Scientist: A lone tyrosine sits on a strand at this site, among phenylalanines from the surrounding strands, helices and loops. The target is a limonene-1,2-epoxide hydrolase domain-containing protein from Mycobacteriaceae: MKPIEGIDGIRAIFRAFLDAFSYAKLDVVTLAAEPGLVLAERIDYFTMNDGRKVELPVTGVFVVKNGEITRFTDYFDLADFERQSGFKL

The starting binder is a nanobody, numbered sequentially along its chain: QVQLQESGGGLVQAGESLRLSCAASGGTFIIIASGWFRQAPGKEREFVASINGNGRPNYAMDFVKGRFTISRDNSKNTLYLQMNSLKPEDTAVYYCAALVVGKRGGIGELYLYWGQGTQVTVSS

Folding the sequences together gives this model.
Amino acid sequence: MKPIEGIDGIRAIFRAFLDAFSYAKLDVVTLAAEPGLVLAERIDYFTMNDGRKVELPVTGVFVVKNGEITRFTDYFDLADFERQSGFKL
Amino acid sequence: QVQLQESGGGLVQAGESLRLSCAASGGTFIIIASGWFRQAPGKEREFVASINGNGRPNYAMDFVKGRFTISRDNSKNTLYLQMNSLKPEDTAVYYCAALVVGKRGGIGELYLYWGQGTQVTVSS
């Protein structure tokens, strides 16, 4: 089975995101997938531009159509993110 | 909730310049990265350029570097792409995209939004 036509677009989006946060790694905890849908529970590790280190549990939903991600949503504990990162929403 | 609206496309001759704009609106949000993608007929959508919240740009493939400049006006929530020395191979629909952090109660949310696209056609 041939996977993926939109992977360069996916990489470009993640590359832009990783550049914003000096990303170190992510650990996938749970992964579930069906045609057109991926759910990923993970722990993301990144460093803010001011040197703060963030370890953030994240659950993401990815919807894929015709080899492209058409919807991408991450969910995380806001207070945890704000405390670690120094951002306020 | 967040809406992205592109403008500035059109028909130009090779060697000319265009400036694309992408305005973001619709509630309370923080844009942590945004960028431009393009799709030529019969081809996959490809990354052109992005810019993060600190203003650091990133450009696809070396051949667009130096001809295209991405920038952002945070006071207007508007992303720009200045395209100089345009070539026929730059003909495509150009899409803006943004990674946006929002909140719902105590839950942080990160979304990817796309604009509708603007056509750029470069004639020889």
């Amino acid at each position: 089975m041939k996977p993926i036509e939109g992977i360069d677009g996916i990489r470009a989006i993640f590359r832009a995101f990783l550049d914003a946060f000096s990303y170190a790694k992510l650990d996938v905890v749970t992964l579930a997938a069906e045609p057109g849908l991926v759910l990923a529970e993970r722990i993301d590790y990144f460093t803010m531009n001011d040197g703060r280190k963030v370890e953030l549990p994240v659950t993401g939903v990815f919807v894929v159509k015709n080899g492209e991600i058409t919807r991408f949503t991450d969910y995380f504990d806001l207070a945890d993110f704000e405390r670690q990162s120094g951002f306020k929403l | 909730q967040v809406q992205l609206q592109e403008s500035g496309g059109g028909l130009v001759q090779a060697g000319e310049s265009l400036r694309l704009s992408c305005a973001a609106s619709g509630g309370t949000f923080i844009i942590i990265a945004s960028g431009w993608f393009r799709q030529a007929p019969g081809k996959e959508r490809e990354f052109v350029a992005s810019i993060n919240g600190n203003g650091r740009p990133n450009y696809a493939m070396d051949f667009v570097k130096g001809r295209f400049t991405i920038s952002r006006d945070n006071s207007k929530n508007t992303l720009y792409l200045q395209m100089n020395s345009l070539k026929p191979e730059d003909t495509a629909v150009y899409y803006c995209a943004a990674l946006v952090v929002g909140k719902r109660g105590g839950i942080g949310e990160l979304y990817l939004y796309w604009g509708q696209g603007t056509q750029v056609t470069v004639s020889s």

Colleague: Every structure and outcome here is computed, and none is measured. At the start, the binder's CDR3 loop pairs through its backbone with the target strand carrying that tyrosine, Tyr75, while framework aromatics rest against a target helix.

Scientist: Take the first round. What does p.Asn52Asp + p.Gly108Ser mean for binding?

Colleague: Greatly reduced predicted binding, so the starting design stays. Asn52 in CDR2 lies against target Ala20, and Gly108 in CDR3 shares a backbone hydrogen bond with target Phe76. The variant has no reliable pose, and either the new charge or the new side chain could be responsible.

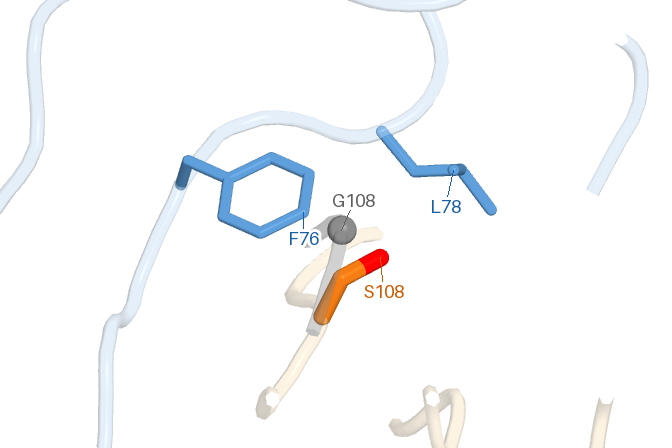
Binder edit p.Gly108Ser near target Phe76 and Leu78, with old side chains in gray, new ones in orange and target residues in blue. The close-ups each come from a single predicted structure, whose polar contacts are dashed; the text counts only contacts that most of the models share.

Scientist: Does p.Ala33Ser + p.Leu99Ser compromise recognition?

Colleague: Yes, predicted recognition suffers. Ala33 in CDR1 grazes target Ala16, and Leu99 in CDR3 packs against target Phe17 and Phe72. With both serines, no dependable complex emerges. Small polar groups probably suit this greasy surface poorly, though the two effects can't be separated.

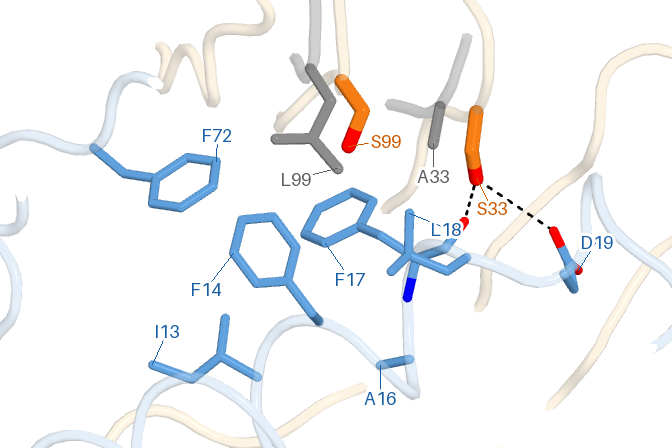
Binder edits p.Ala33Ser + p.Leu99Ser near target Ala16, Phe17 and Phe72.

Scientist: How does p.Asn52Glu + p.Gly108Phe alter the interaction?

Colleague: The predicted interaction is greatly diminished. A longer acid goes in beside target Ala20, and a bulky ring where the binder's backbone meets target Phe76. The model cannot place this variant with confidence, and again neither edit can be singled out.

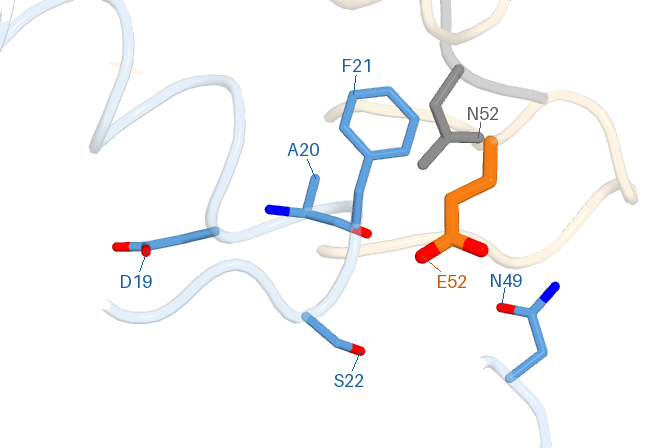
Binder edit p.Asn52Glu near target Asp19, Ala20 and Phe21.

Scientist: What is the consequence of p.Ile107Asp + p.Gly108Tyr?

Colleague: Predicted binding falls steeply, with no trustworthy pose. Ile107 in CDR3 leans on target Tyr75, and aspartate offers that ring little nonpolar surface. But the neighbouring glycine changes too, so the cause is uncertain.

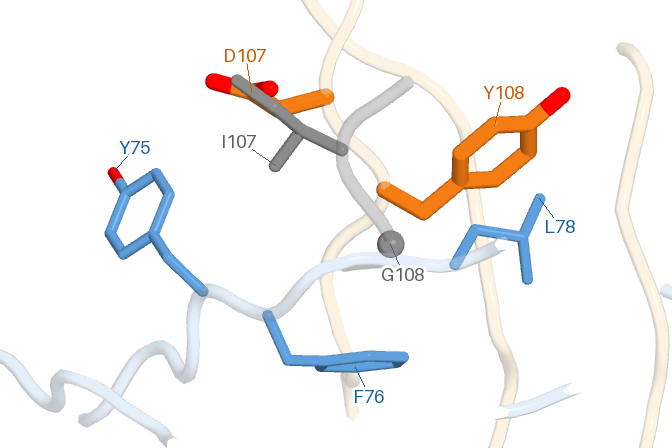
Binder edits p.Ile107Asp + p.Gly108Tyr near target Tyr75, Phe76 and Leu78.

Scientist: Does p.Leu110Trp harm recognition?

Colleague: Yes, it is predicted to. Leu110 in CDR3 packs against target Phe72 and Asp74 and bonds to the Asp74 backbone. Tryptophan keeps its hold on Asp74 but leaves Phe72 for target Phe46, Leu56, Phe76 and Phe81. The large ring may fit less comfortably despite its wider reach.

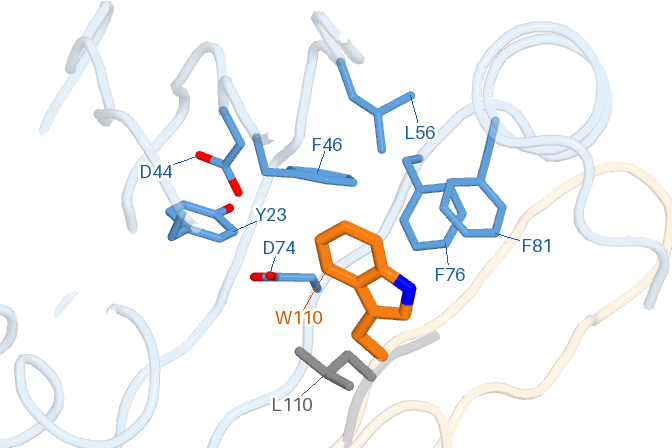
Binder edit p.Leu110Trp among target Phe46, Leu56, Asp74, Phe76 and Phe81.

Scientist: How does p.Gly105Leu + p.Glu109Val change the interaction?

Colleague: The predicted interaction is enhanced, and this becomes the best design so far, carrying both CDR3 edits forward. Gly105 only brushes target Leu78, and leucine there finds no steady partner. Valine packs on target Tyr75, as glutamate did. Its branched, nonpolar side chain favors strands and may suit that ring, but neither edit is tested alone. Meanwhile, binder Ile32 leaves target Phe21, and binder Gly106 loses its backbone bond to target Leu78.

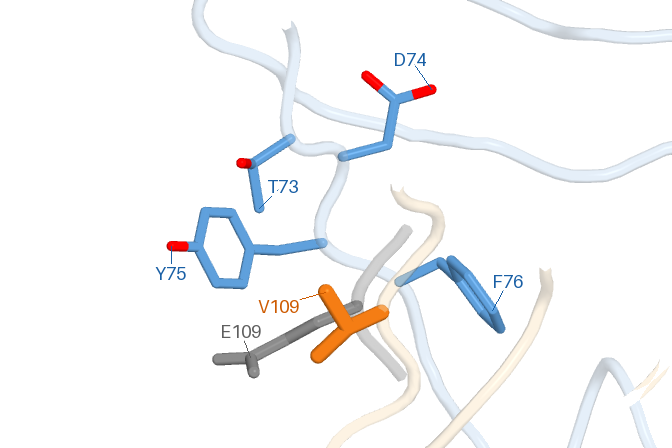
Binder edit p.Glu109Val beside target Thr73, Asp74, Tyr75 and Phe76.

Scientist: Sum up the effect of p.Gly102Asp.

Colleague: Reduced predicted binding. Gly102 in CDR3 just reaches target Leu89, whereas aspartate makes no lasting contact. The pose moves, adding contacts on the target helix but taking binder Ile30 off target Phe87 and binder Leu99 off target Phe72. The loop may need glycine's flexibility here.

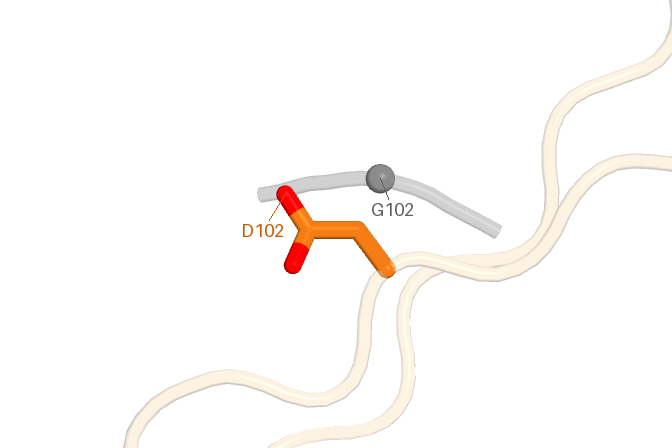
Binder edit p.Gly102Asp, with the old binder overlaid on the new pose and no target residue near enough to draw.

Scientist: Does p.Gly108Arg + p.Leu110Arg compromise recognition?

Colleague: Yes, severely, according to the prediction. The original residues pair with the backbone of target Phe76 and Asp74, and with arginines there is no credible pose. Long, charged side chains may crowd this largely aromatic surface, although either edit could be enough.

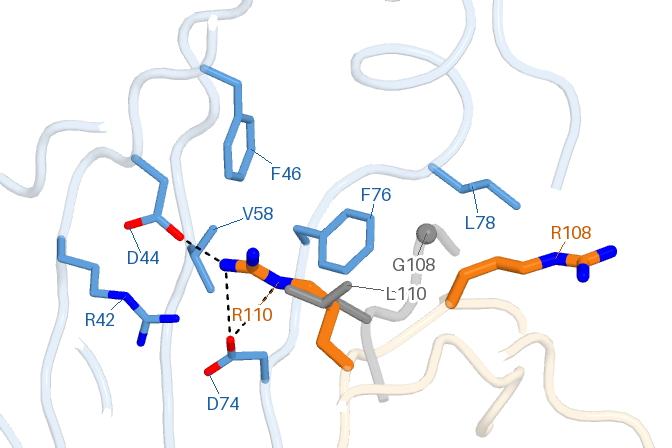
Binder edits p.Gly108Arg + p.Leu110Arg near target Phe46, Asp74, Phe76 and Leu78.

Scientist: What does p.Ser50Ala + p.Asn52Asp do to the interaction?

Colleague: The modelled interaction is diminished. In the best design so far, these CDR2 residues hydrogen-bond to the target backbone, Ser50 at Ala20 and Asn52 at Ser22. Alanine has no steady contact, aspartate merely skims target Asn49, and binder Leu110 slips off target Phe72. Both edits remove a side-chain hydrogen-bond donor, which may explain the loss.

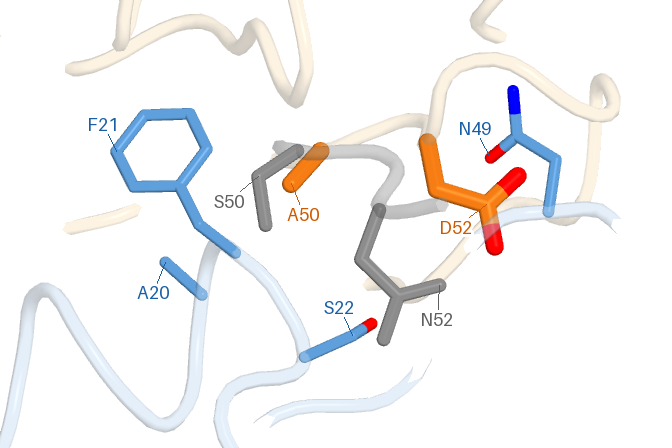
Binder edits p.Ser50Ala + p.Asn52Asp near target Ala20, Phe21, Ser22 and Asn49.

Scientist: What follows from p.Ile32Phe + p.Gly108Phe?

Colleague: Much weaker predicted binding. Ile32 in CDR1 now rests on target Phe46, where another ring seems reasonable. But the glycine facing target Phe76 is replaced as well, and the variant finds no convincing pose, so we learn little about position 32.

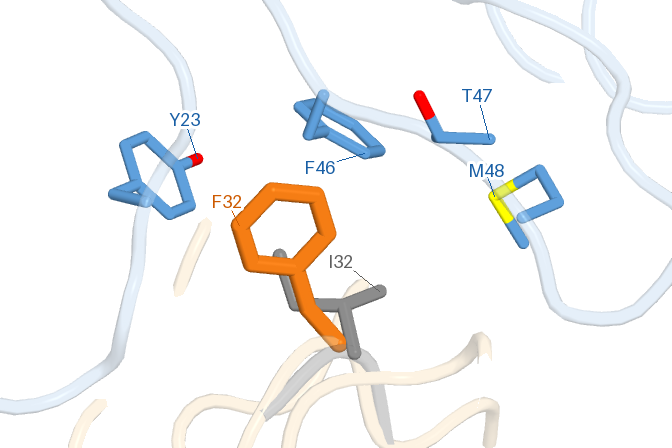
Binder edit p.Ile32Phe, overlaid on the earlier design's pose, near target Tyr23, Phe46 and Met48.

Scientist: Does p.Gly106Ala impair recognition?

Colleague: Yes, predicted recognition is poorer. Gly106 in CDR3 has only glancing contact with target Leu78. Alanine restores the backbone bond there, and the shifted pose adds packing on target Ala16, Phe17 and Phe21. Those gains don't explain the decline.

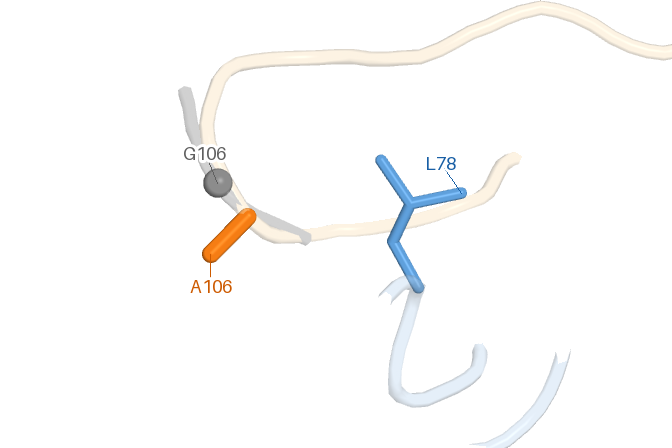
Binder edit p.Gly106Ala beside target Leu78.

Scientist: How does p.Ile32Lys alter the interaction?

Colleague: It is predicted to weaken it. Isoleucine packs against target Phe46, while lysine hardly reaches target Leu89. The binder resettles and picks up other contacts, but its Ile30 leaves target Phe87 and Leu89, and its Leu99 leaves target Phe72. A charge is probably unwelcome among these nonpolar groups.

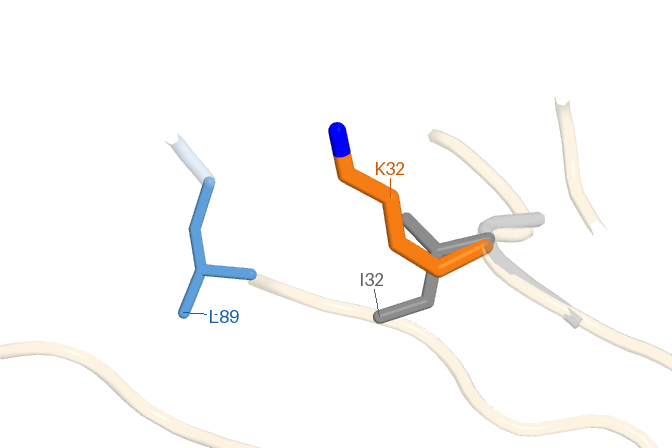
Binder edit p.Ile32Lys near target Leu89, with the old binder overlaid on the new pose.

Scientist: What is the binding consequence of p.Gly108Asn?

Colleague: Sharply reduced predicted binding. This edit alone, where the binder pairs with target Phe76, leaves no reliable pose. The spot probably lacks room for a side chain or needs a backbone shape that glycine allows. Either would fit all the earlier variants at this position.

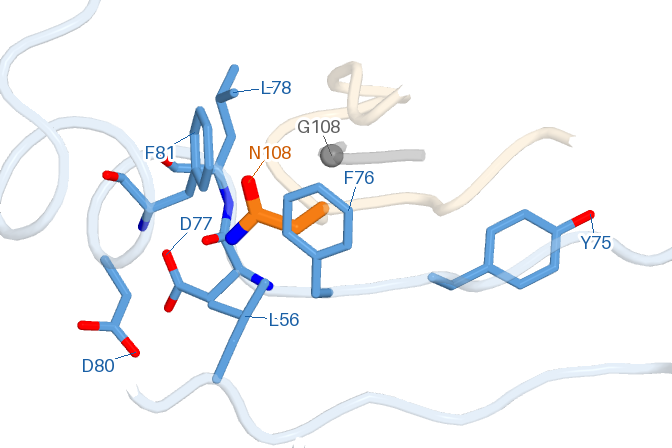
Binder edit p.Gly108Asn, overlaid on the earlier design's pose, near target Tyr75, Phe76, Leu78 and Phe81.

Scientist: Does p.Gly53Gln + p.Leu99Asn compromise recognition?

Colleague: Yes, in the prediction it does. Gly53 in CDR2 lightly touches target Thr47, Met48 and Asn49, and glutamine only grazes target Phe87. Leu99 nestles among target Phe21, Tyr23 and Phe72, while asparagine holds on to nothing. As with serine, lost hydrophobic packing is a plausible cause, but the edit is again one of a pair.

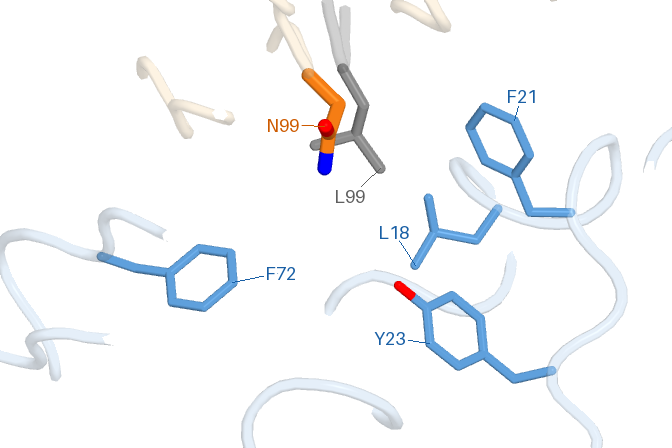
Binder edit p.Leu99Asn near target Leu18, Phe21, Tyr23 and Phe72.

Scientist: How does p.Gly53Phe change the interaction?

Colleague: The predicted interaction is greatly enhanced, making this the best design so far, and the edit is kept. Where glycine scarcely met the target, the ring packs among target Phe17, Ala20, Phe21, Met48 and Phe87. It seems to fill a hydrophobic pocket that glutamine did not engage. The pose shifts, and binder Asn52 and Asn54 bond to the backbone of target Ala16 and Ala20, respectively, though binder Leu112 loses its backbone bond and packing with target Phe72.

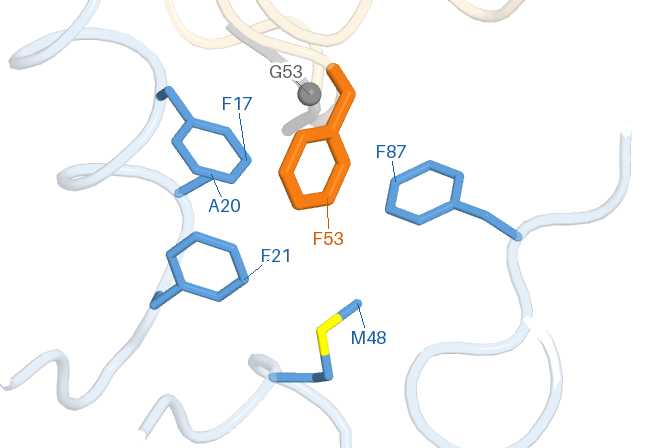
Binder edit p.Gly53Phe among target Phe17, Ala20, Phe21, Met48 and Phe87, with the old binder overlaid on the new pose.

Scientist: Sum up p.Arg56Ile + p.Leu110Gln.

Colleague: Predicted binding is about the same, so neither edit is kept. Arg56 in CDR2 brushes target Asp19, and isoleucine has no steady partner. Gln110 keeps the backbone bond to target Asp74 and trades packing on target Phe72 for hydrogen bonds with target Tyr23 and Asp74. In the shifted pose, these may offset the lost packing.

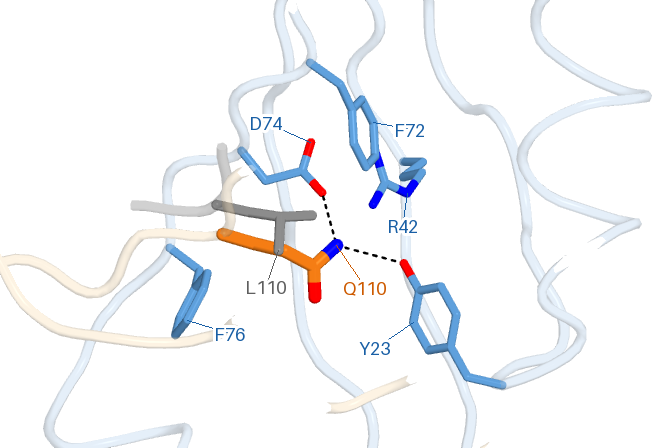
Binder edit p.Leu110Gln near target Tyr23, Phe72, Asp74 and Phe76.

Scientist: Does p.Ile107Phe + p.Gly108Val harm recognition?

Colleague: Yes, predicted recognition drops drastically, and no pose is dependable. Phenylalanine might pack on target Tyr75 as isoleucine does, but valine replaces the glycine paired with target Phe76. Given the asparagine result, that is the likelier cause.

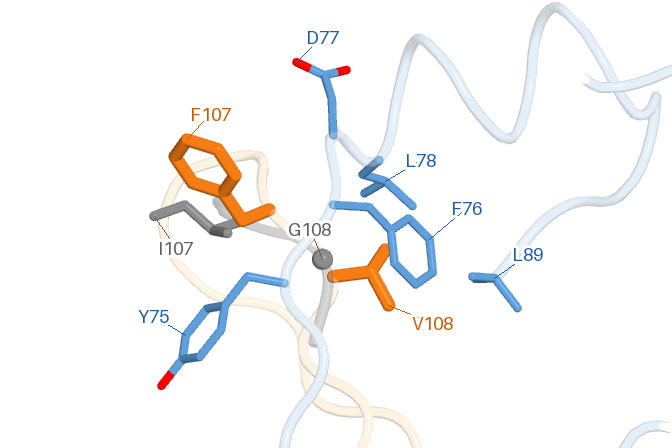
Binder edits p.Ile107Phe + p.Gly108Val near target Tyr75, Phe76 and Leu78.

Scientist: How does p.Asn54Leu alter the interaction?

Colleague: It leaves the predicted interaction essentially unaltered and is not kept. This CDR2 position swaps a hydrogen bond to the backbone of target Ala20 for packing on the same residue. Binder Asn52 loses its packing on target Ala20, and binder Phe53 on target Met48. The exchange seems to balance out.

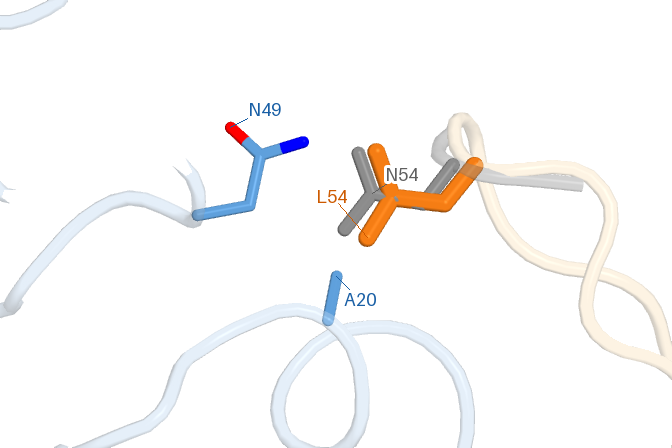
Binder edit p.Asn54Leu near target Ala20 and Asn49.

Scientist: Which design is best overall?

Colleague: The one carrying p.Gly53Phe + p.Gly105Leu + p.Glu109Val, which has a confidently modelled interface and is predicted to bind far better than the start: QVQLQESGGGLVQAGESLRLSCAASGGTFIIIASGWFRQAPGKEREFVASINFNGRPNYAMDFVKGRFTISRDNSKNTLYLQMNSLKPEDTAVYYCAALVVGKRLGIGVLYLYWGQGTQVTVSS

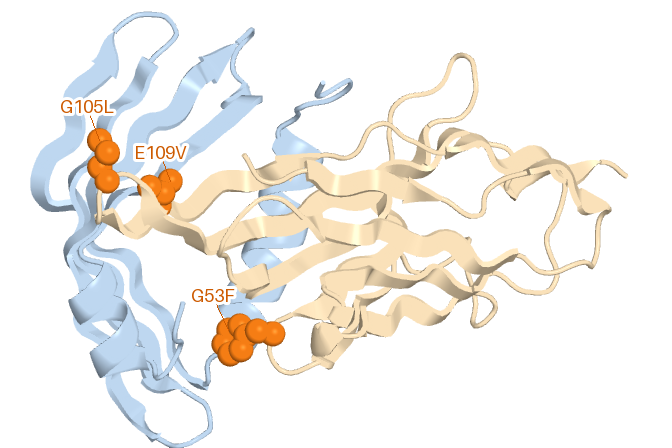
The whole final complex, with the target in pale blue, the binder in pale orange and side chains that differ from the start as orange spheres.

Scientist: So what does this target want from a binder?

Colleague: The predictions favor a hydrophobic anchor in CDR2 and backbone pairing in CDR3. The anchor is binder Phe53, set among target Phe17, Phe21, Met48 and Phe87. The pairing joins binder Gly108 to target Phe76, and binder position 110 to target Asp74. Position 110 prefers leucine to tryptophan, and glutamine appears tolerable.

Around these, they favor nonpolar side chains at binder positions 32 and 99 for the target's phenylalanines, and at 107 and 109 for target Tyr75, though only position 32 is tested alone. Binder Asn52 supplies a hydrogen bond to the target helix, while position 54 accepts asparagine or leucine. They argue against a charge at binder position 32, aspartate at 102, alanine at 106 and, above all, replacing the glycine at 108.